Client: The target is a tail assembly chaperone from an unclassified Rhodanobacter: MAGAGFHHHADIEARMLTTDTTSDTFTRTVKVRFATESGGFREGDFKASFRRITKERLDEFLDDEAGYTQSEVLDEVLTGVSGIGQKGEDGKIEELPPADQLKWVRNSIECCNAAFRDFFEAMRQDNGAEKTSKKRR

The starting nanobody, numbered sequentially: QVQLVESGGGLVQVGGSLRLSCVVSGSITHYIFMGWYRQAPGKRREMVADIVPRFNIEYAGSVKGRFTISRDNAKKTSYLQMNNVKPEDTGVYYCRLDSTGSYWGQGTQVTVSS

Consultant: All structures and binding effects here are computed estimates, not measurements.

Client: Binder Pro53 has no steady contact, Glu58 forms a salt bridge with target Arg117, and Thr100 grazes target Lys55. Do P53A, E58R and T100E weaken or strengthen the association?

Consultant: They greatly strengthen it in the prediction, making this the running best. The binder shifts, and Ala53 settles against target Phe116 and Phe120. That hydrophobic contact may outweigh putting Arg58 beside the like-charged Arg117, but the replacements share the credit.

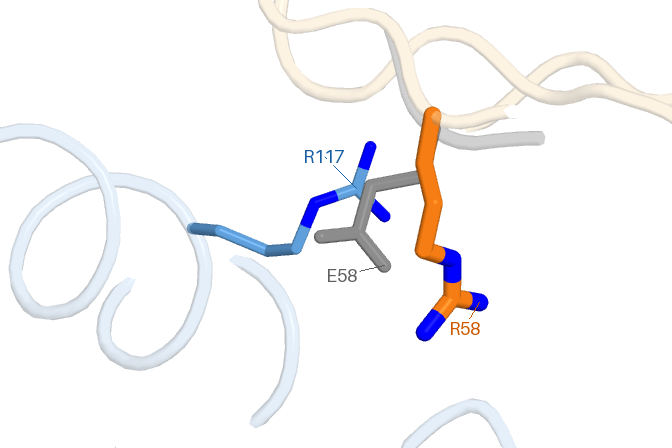
E58R beside target Arg117, with the old side chain gray, the new one orange and target residues blue. These views use one predicted model apiece and draw its polar contacts as dashes; the text follows the consensus of the predictions, so the two can differ.

Client: Binder Thr29 has no steady contact, His30 rests on target Leu62 and Asp63, and Ser102 brushes target Gln125 and Asp126. Is the binder worse after T29S, H30Y and S102T?

Consultant: Yes, predicted binding is far worse. Tyr30 keeps only Leu62, while binder Arg54 loses Leu62 and binder Phe55 loses target Phe116, suggesting looser hydrophobic packing.

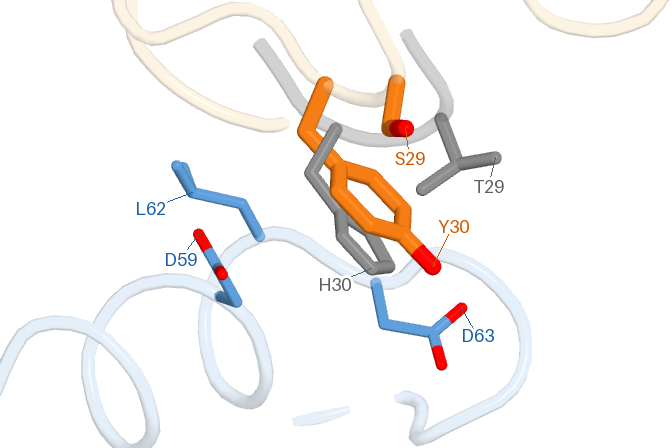
H30Y and T29S, with target Asp59, Leu62 and Asp63.

Client: Binder Arg54 hydrogen-bonds to the backbone of target Phe61 and Tyr68 and pairs with Asp64. Binder Arg96 pairs with target Asp126, near Ser102. Which way does binding move with R54K, R96L and S102I?

Consultant: Sharply downward, as modelled. Ile102 packs against Asp126, but both salt bridges disappear, and Lys54 bonds only to the backbone of target Asp63. Lysine keeps the charge yet probably cannot reproduce arginine's branched hydrogen bonding.

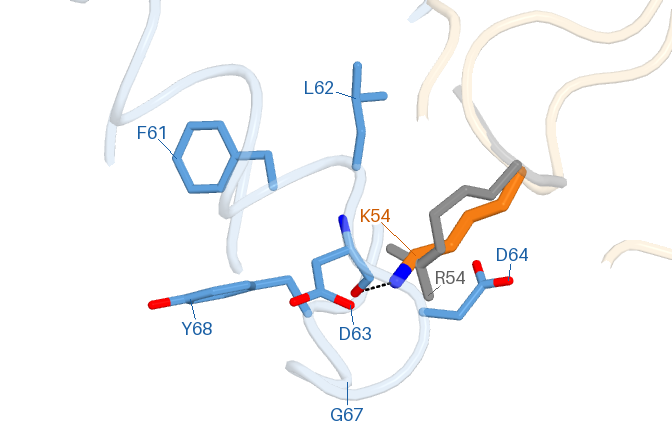
R54K, with target Phe61, Asp64 and Tyr68.

Client: Binder His30 lies against target Leu62 and Asp63, and Tyr31 skims Leu62. Do H30R and Y31I improve complementarity?

Consultant: No, predicted binding worsens. Arg30 gains a salt bridge to target Asp59 and packs along Lys55, Leu58 and Leu62, while Ile31 stays peripheral. Repulsion from Lys55 may offset the gain, though the contacts give no clear explanation.

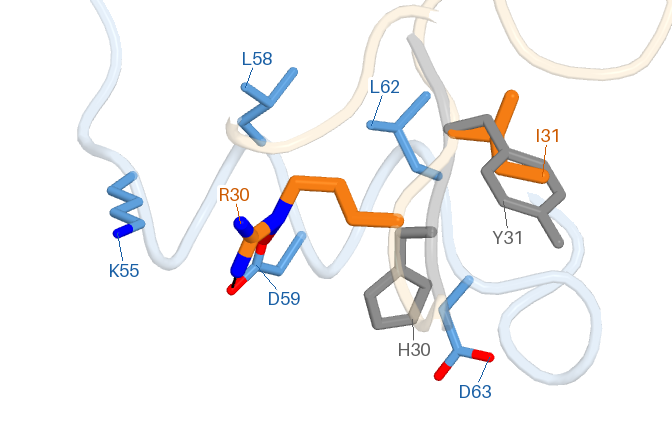
H30R and Y31I, with target Lys55, Asp59 and Leu62.

Client: Besides His30 on target Leu62 and Arg96 on target Asp126, binder Val52 sits against target Arg117 and Phe120. Do H30N, V52D and R96Y damage binding?

Consultant: They do, severely, in the prediction, and no reliable pose emerges. Burying a carboxylate against Phe120 could be costly, as could losing Arg96's charge pairing.

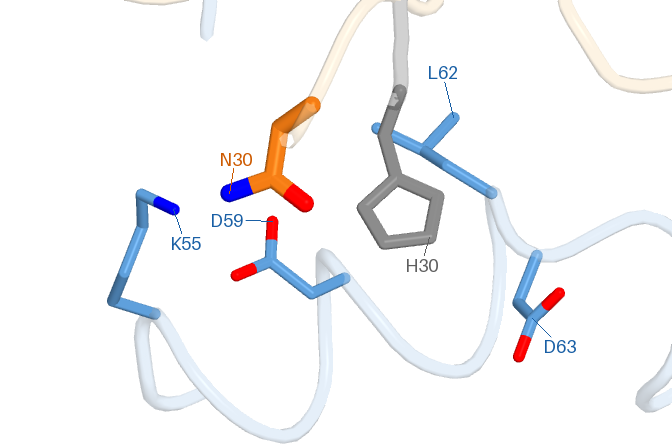
H30N laid onto the earlier design's pose, with target Asp59, Leu62 and Asp63.

Client: His30 still contacts target Leu62 and Asp63, and Ser102 lightly meets target Gln125 and Asp126. Weaker or stronger with H30R and S102T?

Consultant: Much weaker, by the prediction. The binder repositions, with Arg30 pairing with target Asp59 near Lys55 and Thr102 hydrogen-bonding to target Arg124. Binder Arg96 loses its bridge to Asp126, but the contacts hardly explain so large a drop.

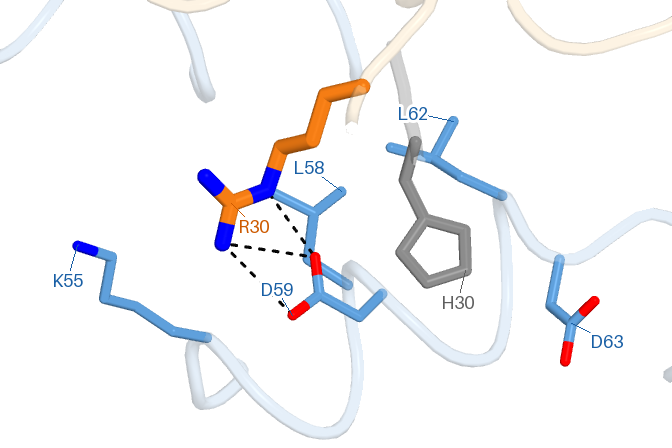
H30R, with target Lys55, Asp59 and Leu62.

Client: Binder Tyr31 grazes target Leu62, Phe33 leans on target Arg124, and Arg54 grips target Phe61, Asp64 and Tyr68. Do Y31M, F33L and R54I weaken or strengthen the association?

Consultant: They are predicted to weaken it greatly. Met31 and Leu33 make only glancing contact, and the binder shifts, taking Ala53 off target Phe120. Ile54's side chain offers neither hydrogen bonds nor a charge for Asp64, a likely contributor.

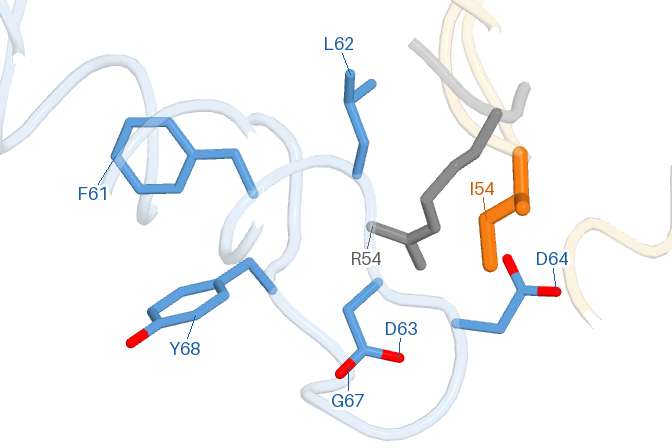
R54I, with target Phe61, Asp64 and Tyr68.

Client: Binder Phe55 packs against target Gln70 and Phe116, with His30 and Ser102 placed as before. Is the binder worse than the running best after H30R, F55V and S102T?

Consultant: No, it is predicted to bind better and becomes the running best. In a shifted pose, Val55 keeps Phe116, Arg30 pairs with target Asp59, and binder Asn56 hydrogen-bonds to target Gln70 and Asn113. H30R and S102T did badly without F55V, so valine makes the difference in this combination, perhaps by letting the CDR2 loop seat more snugly.

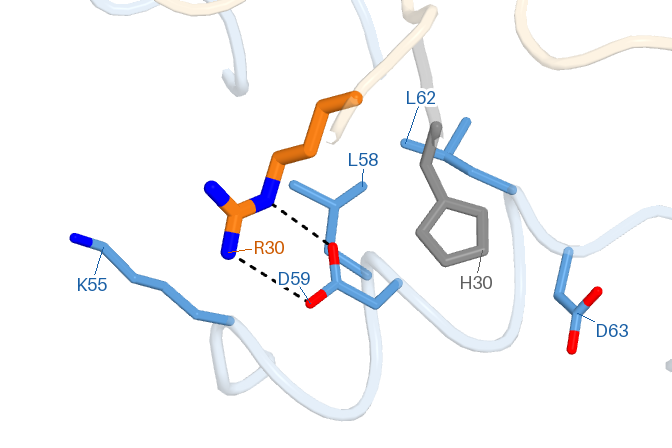
H30R, with target Leu58, Asp59 and Leu62.

Client: Binder Tyr31 skims target Leu62, and Phe33 now only brushes target Arg117. Which way does binding move with Y31I and F33G?

Consultant: Upward in the prediction, so both carry forward in the running best. Ile31 stays marginal and Gly33 has no steady contact, but the backbones of binder Ser99 and Gly101 now hydrogen-bond to target Arg124. Removing the phenyl ring may give that arginine room to meet CDR3.

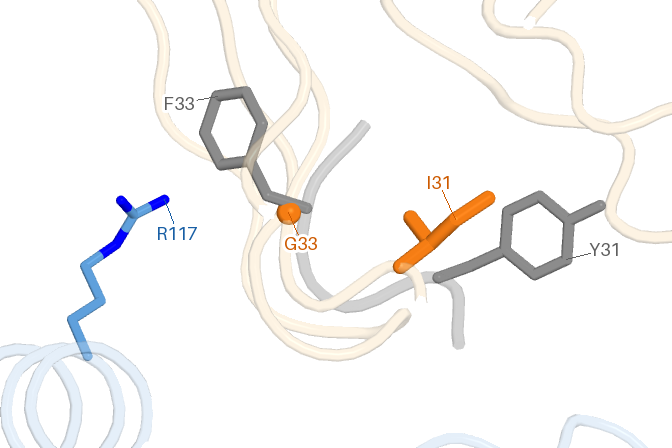
F33G and Y31I, with target Arg117.

Client: Binder Ile32 rests on target Phe120 and Arg124, Arg54 holds the target loop around Asp64, and Thr102 hydrogen-bonds to Arg124. Do I32W, R54N and T102W improve complementarity?

Consultant: No, predicted binding is far worse, with no trustworthy pose. The tryptophans may crowd Arg124, and asparagine lacks arginine's reach and charge.

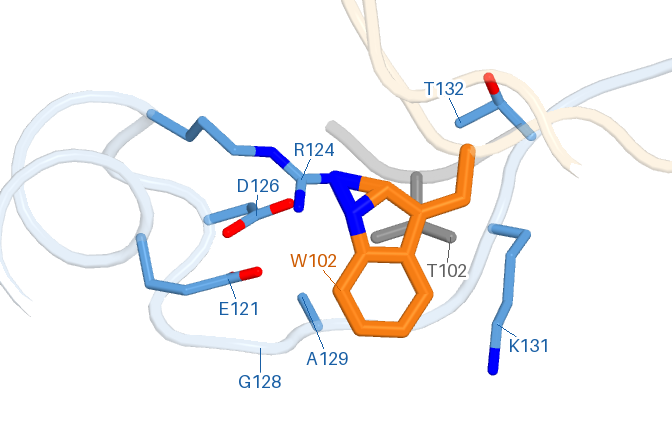
T102W, with target Arg124, Asp126 and Lys131.

Client: Binder Ile31 grazes target Leu62, Arg54 pairs with target Asp64, and Ser99's backbone bonds to target Arg124. Do I31Y, R54N and S99F damage binding?

Consultant: They do; modelled binding suffers. Asn54 bonds to Leu62's backbone and touches Asp64, but the salt bridge is gone. Phe99 finds no steady partner, and binder Gly101 also releases Arg124. Polar anchoring appears to weaken at both sites.

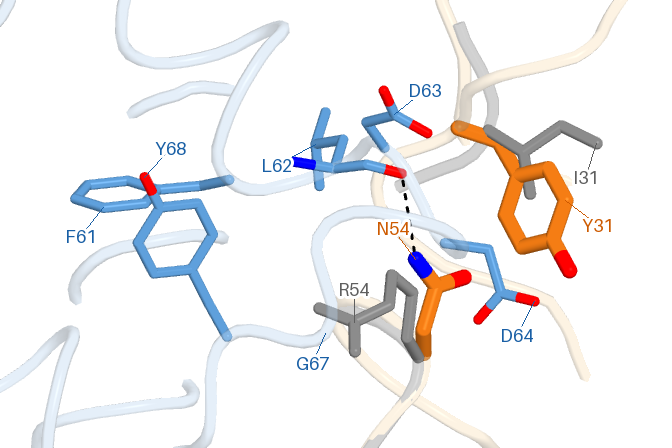
R54N and I31Y, with target Phe61, Leu62, Asp64 and Tyr68.

Client: Binder Ala53 nestles against target Phe116 and Phe120, and Arg58 lies along target Arg117. Weaker or stronger with A53W and R58S?

Consultant: Far weaker, as computed, and no dependable pose appears. Serine removes a like-charge pairing, but tryptophan probably overfills the space that alanine fits.

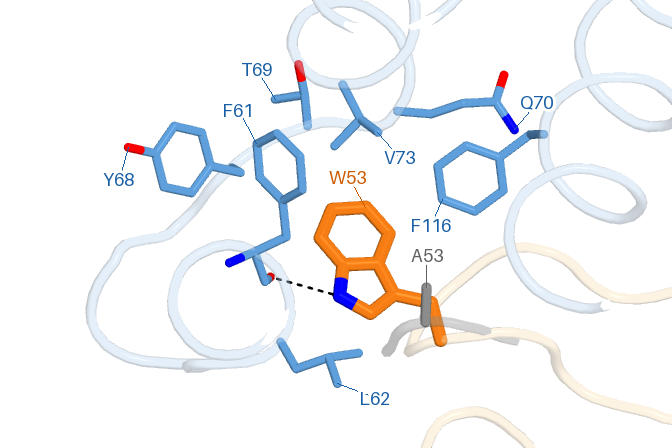
A53W, with target Phe61, Tyr68 and Phe116.

Client: Binder Val52 contacts target Arg117 and Phe120. Through their backbones, Glu100 bonds to target Gln125 and Asp126, and Gly101 to Arg124. Do V52F, E100Y and G101E weaken or strengthen the association?

Consultant: They weaken it in the prediction. Phe52 keeps valine's partners and adds target Glu121, but Tyr100 and Glu101 merely brush the target. Their backbone bonds vanish, perhaps because the loop relies on glycine's flexibility.

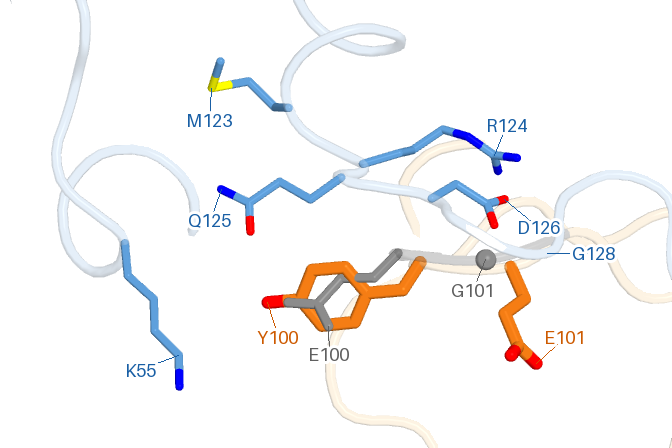
E100Y and G101E, with target Arg124, Gln125 and Asp126.

Client: Binder Asn56 hydrogen-bonds to target Gln70, Asn113 and Arg117, while Val52 meets target Phe120 and Gly101 meets target Arg124. Is the binder worse after V52I, N56W and G101A?

Consultant: Yes, predicted binding is much worse, and no pose is credible. Tryptophan is unlikely to fit asparagine's polar network, though the other replacements may contribute.

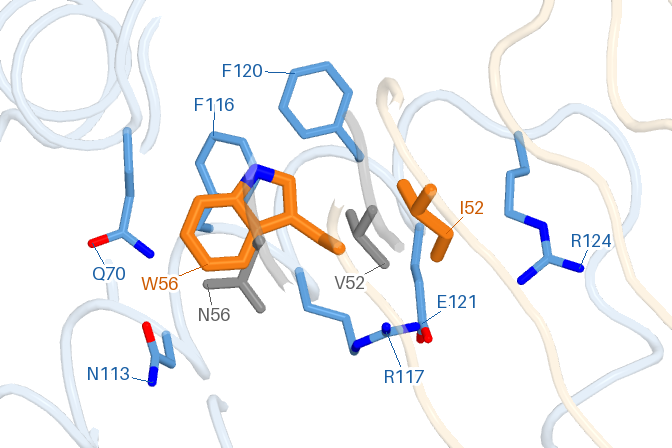
N56W and V52I, with target Gln70, Asn113, Arg117 and Phe120.

Client: Binder Ile57 just reaches target Arg117, which Val52 packs against and Asn56 hydrogen-bonds to. Which way does binding move with V52F, N56D and I57M?

Consultant: Steeply downward, as predicted. Phe52 and Met57 keep similar contacts. Asp56 gains a salt bridge to Arg117 but loses the bonds to target Gln70 and Asn113, and binder Ile32 leaves target Phe120. The amide, which both donates and accepts hydrogen bonds, may suit this spot better than a charge.

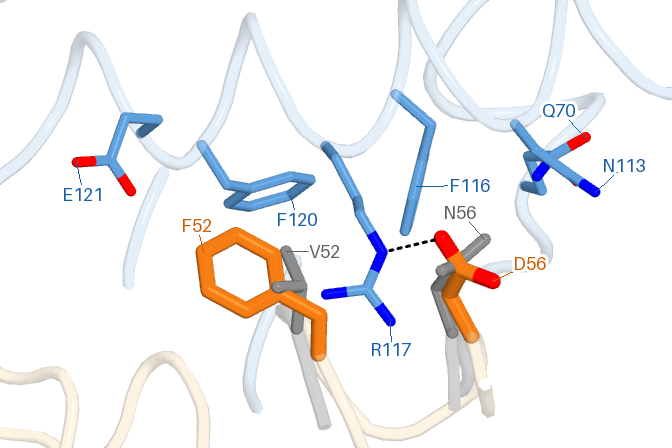
N56D and V52F, with target Gln70, Asn113 and Arg117.

Client: Which design is best overall?

Consultant: The one carrying H30R, Y31I, F33G, P53A, F55V, E58R, T100E and S102T, predicted to bind far better than the start: QVQLVESGGGLVQVGGSLRLSCVVSGSITRIIGMGWYRQAPGKRREMVADIVARVNIRYAGSVKGRFTISRDNAKKTSYLQMNNVKPEDTGVYYCRLDSEGTYWGQGTQVTVSS

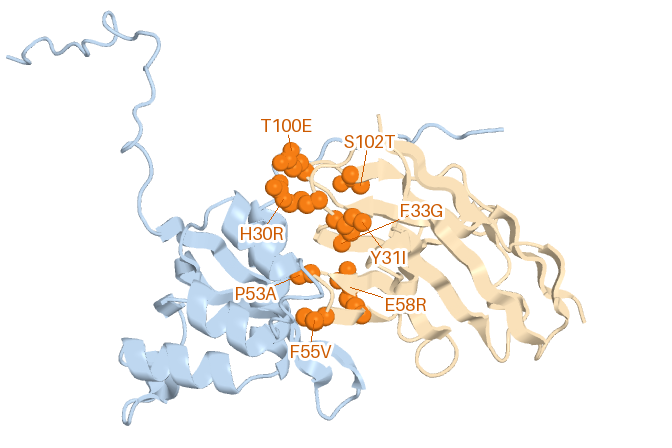
The final complex, with the target pale blue, the binder pale orange and side chains that differ from the start as orange spheres.

Client: What does this target want from a binder?

Consultant: The predictions favor compact hydrophobic side chains against target Phe116 and Phe120, supplied by binder Ile32, Val52, Ala53 and Val55. Around them, they favor Arg54 for target Asp64 and the nearby backbone, Asn56 for target Gln70, Asn113 and Arg117, and acidic Asp50 and Asp98 for target Arg117 and Arg124 respectively. Binder Gly33 seems to leave room for residues 99 to 102 to hydrogen-bond with target residues 124 to 126. Binder Arg30 pairs with target Asp59, but features in a predicted improvement only alongside Val55.

They disfavor bulky aromatics at binder positions 32, 52, 53 and 56, and replacing Arg54, Asn56 or Gly101, although those replacements always came with others. An added salt bridge is no guarantee of better predicted binding.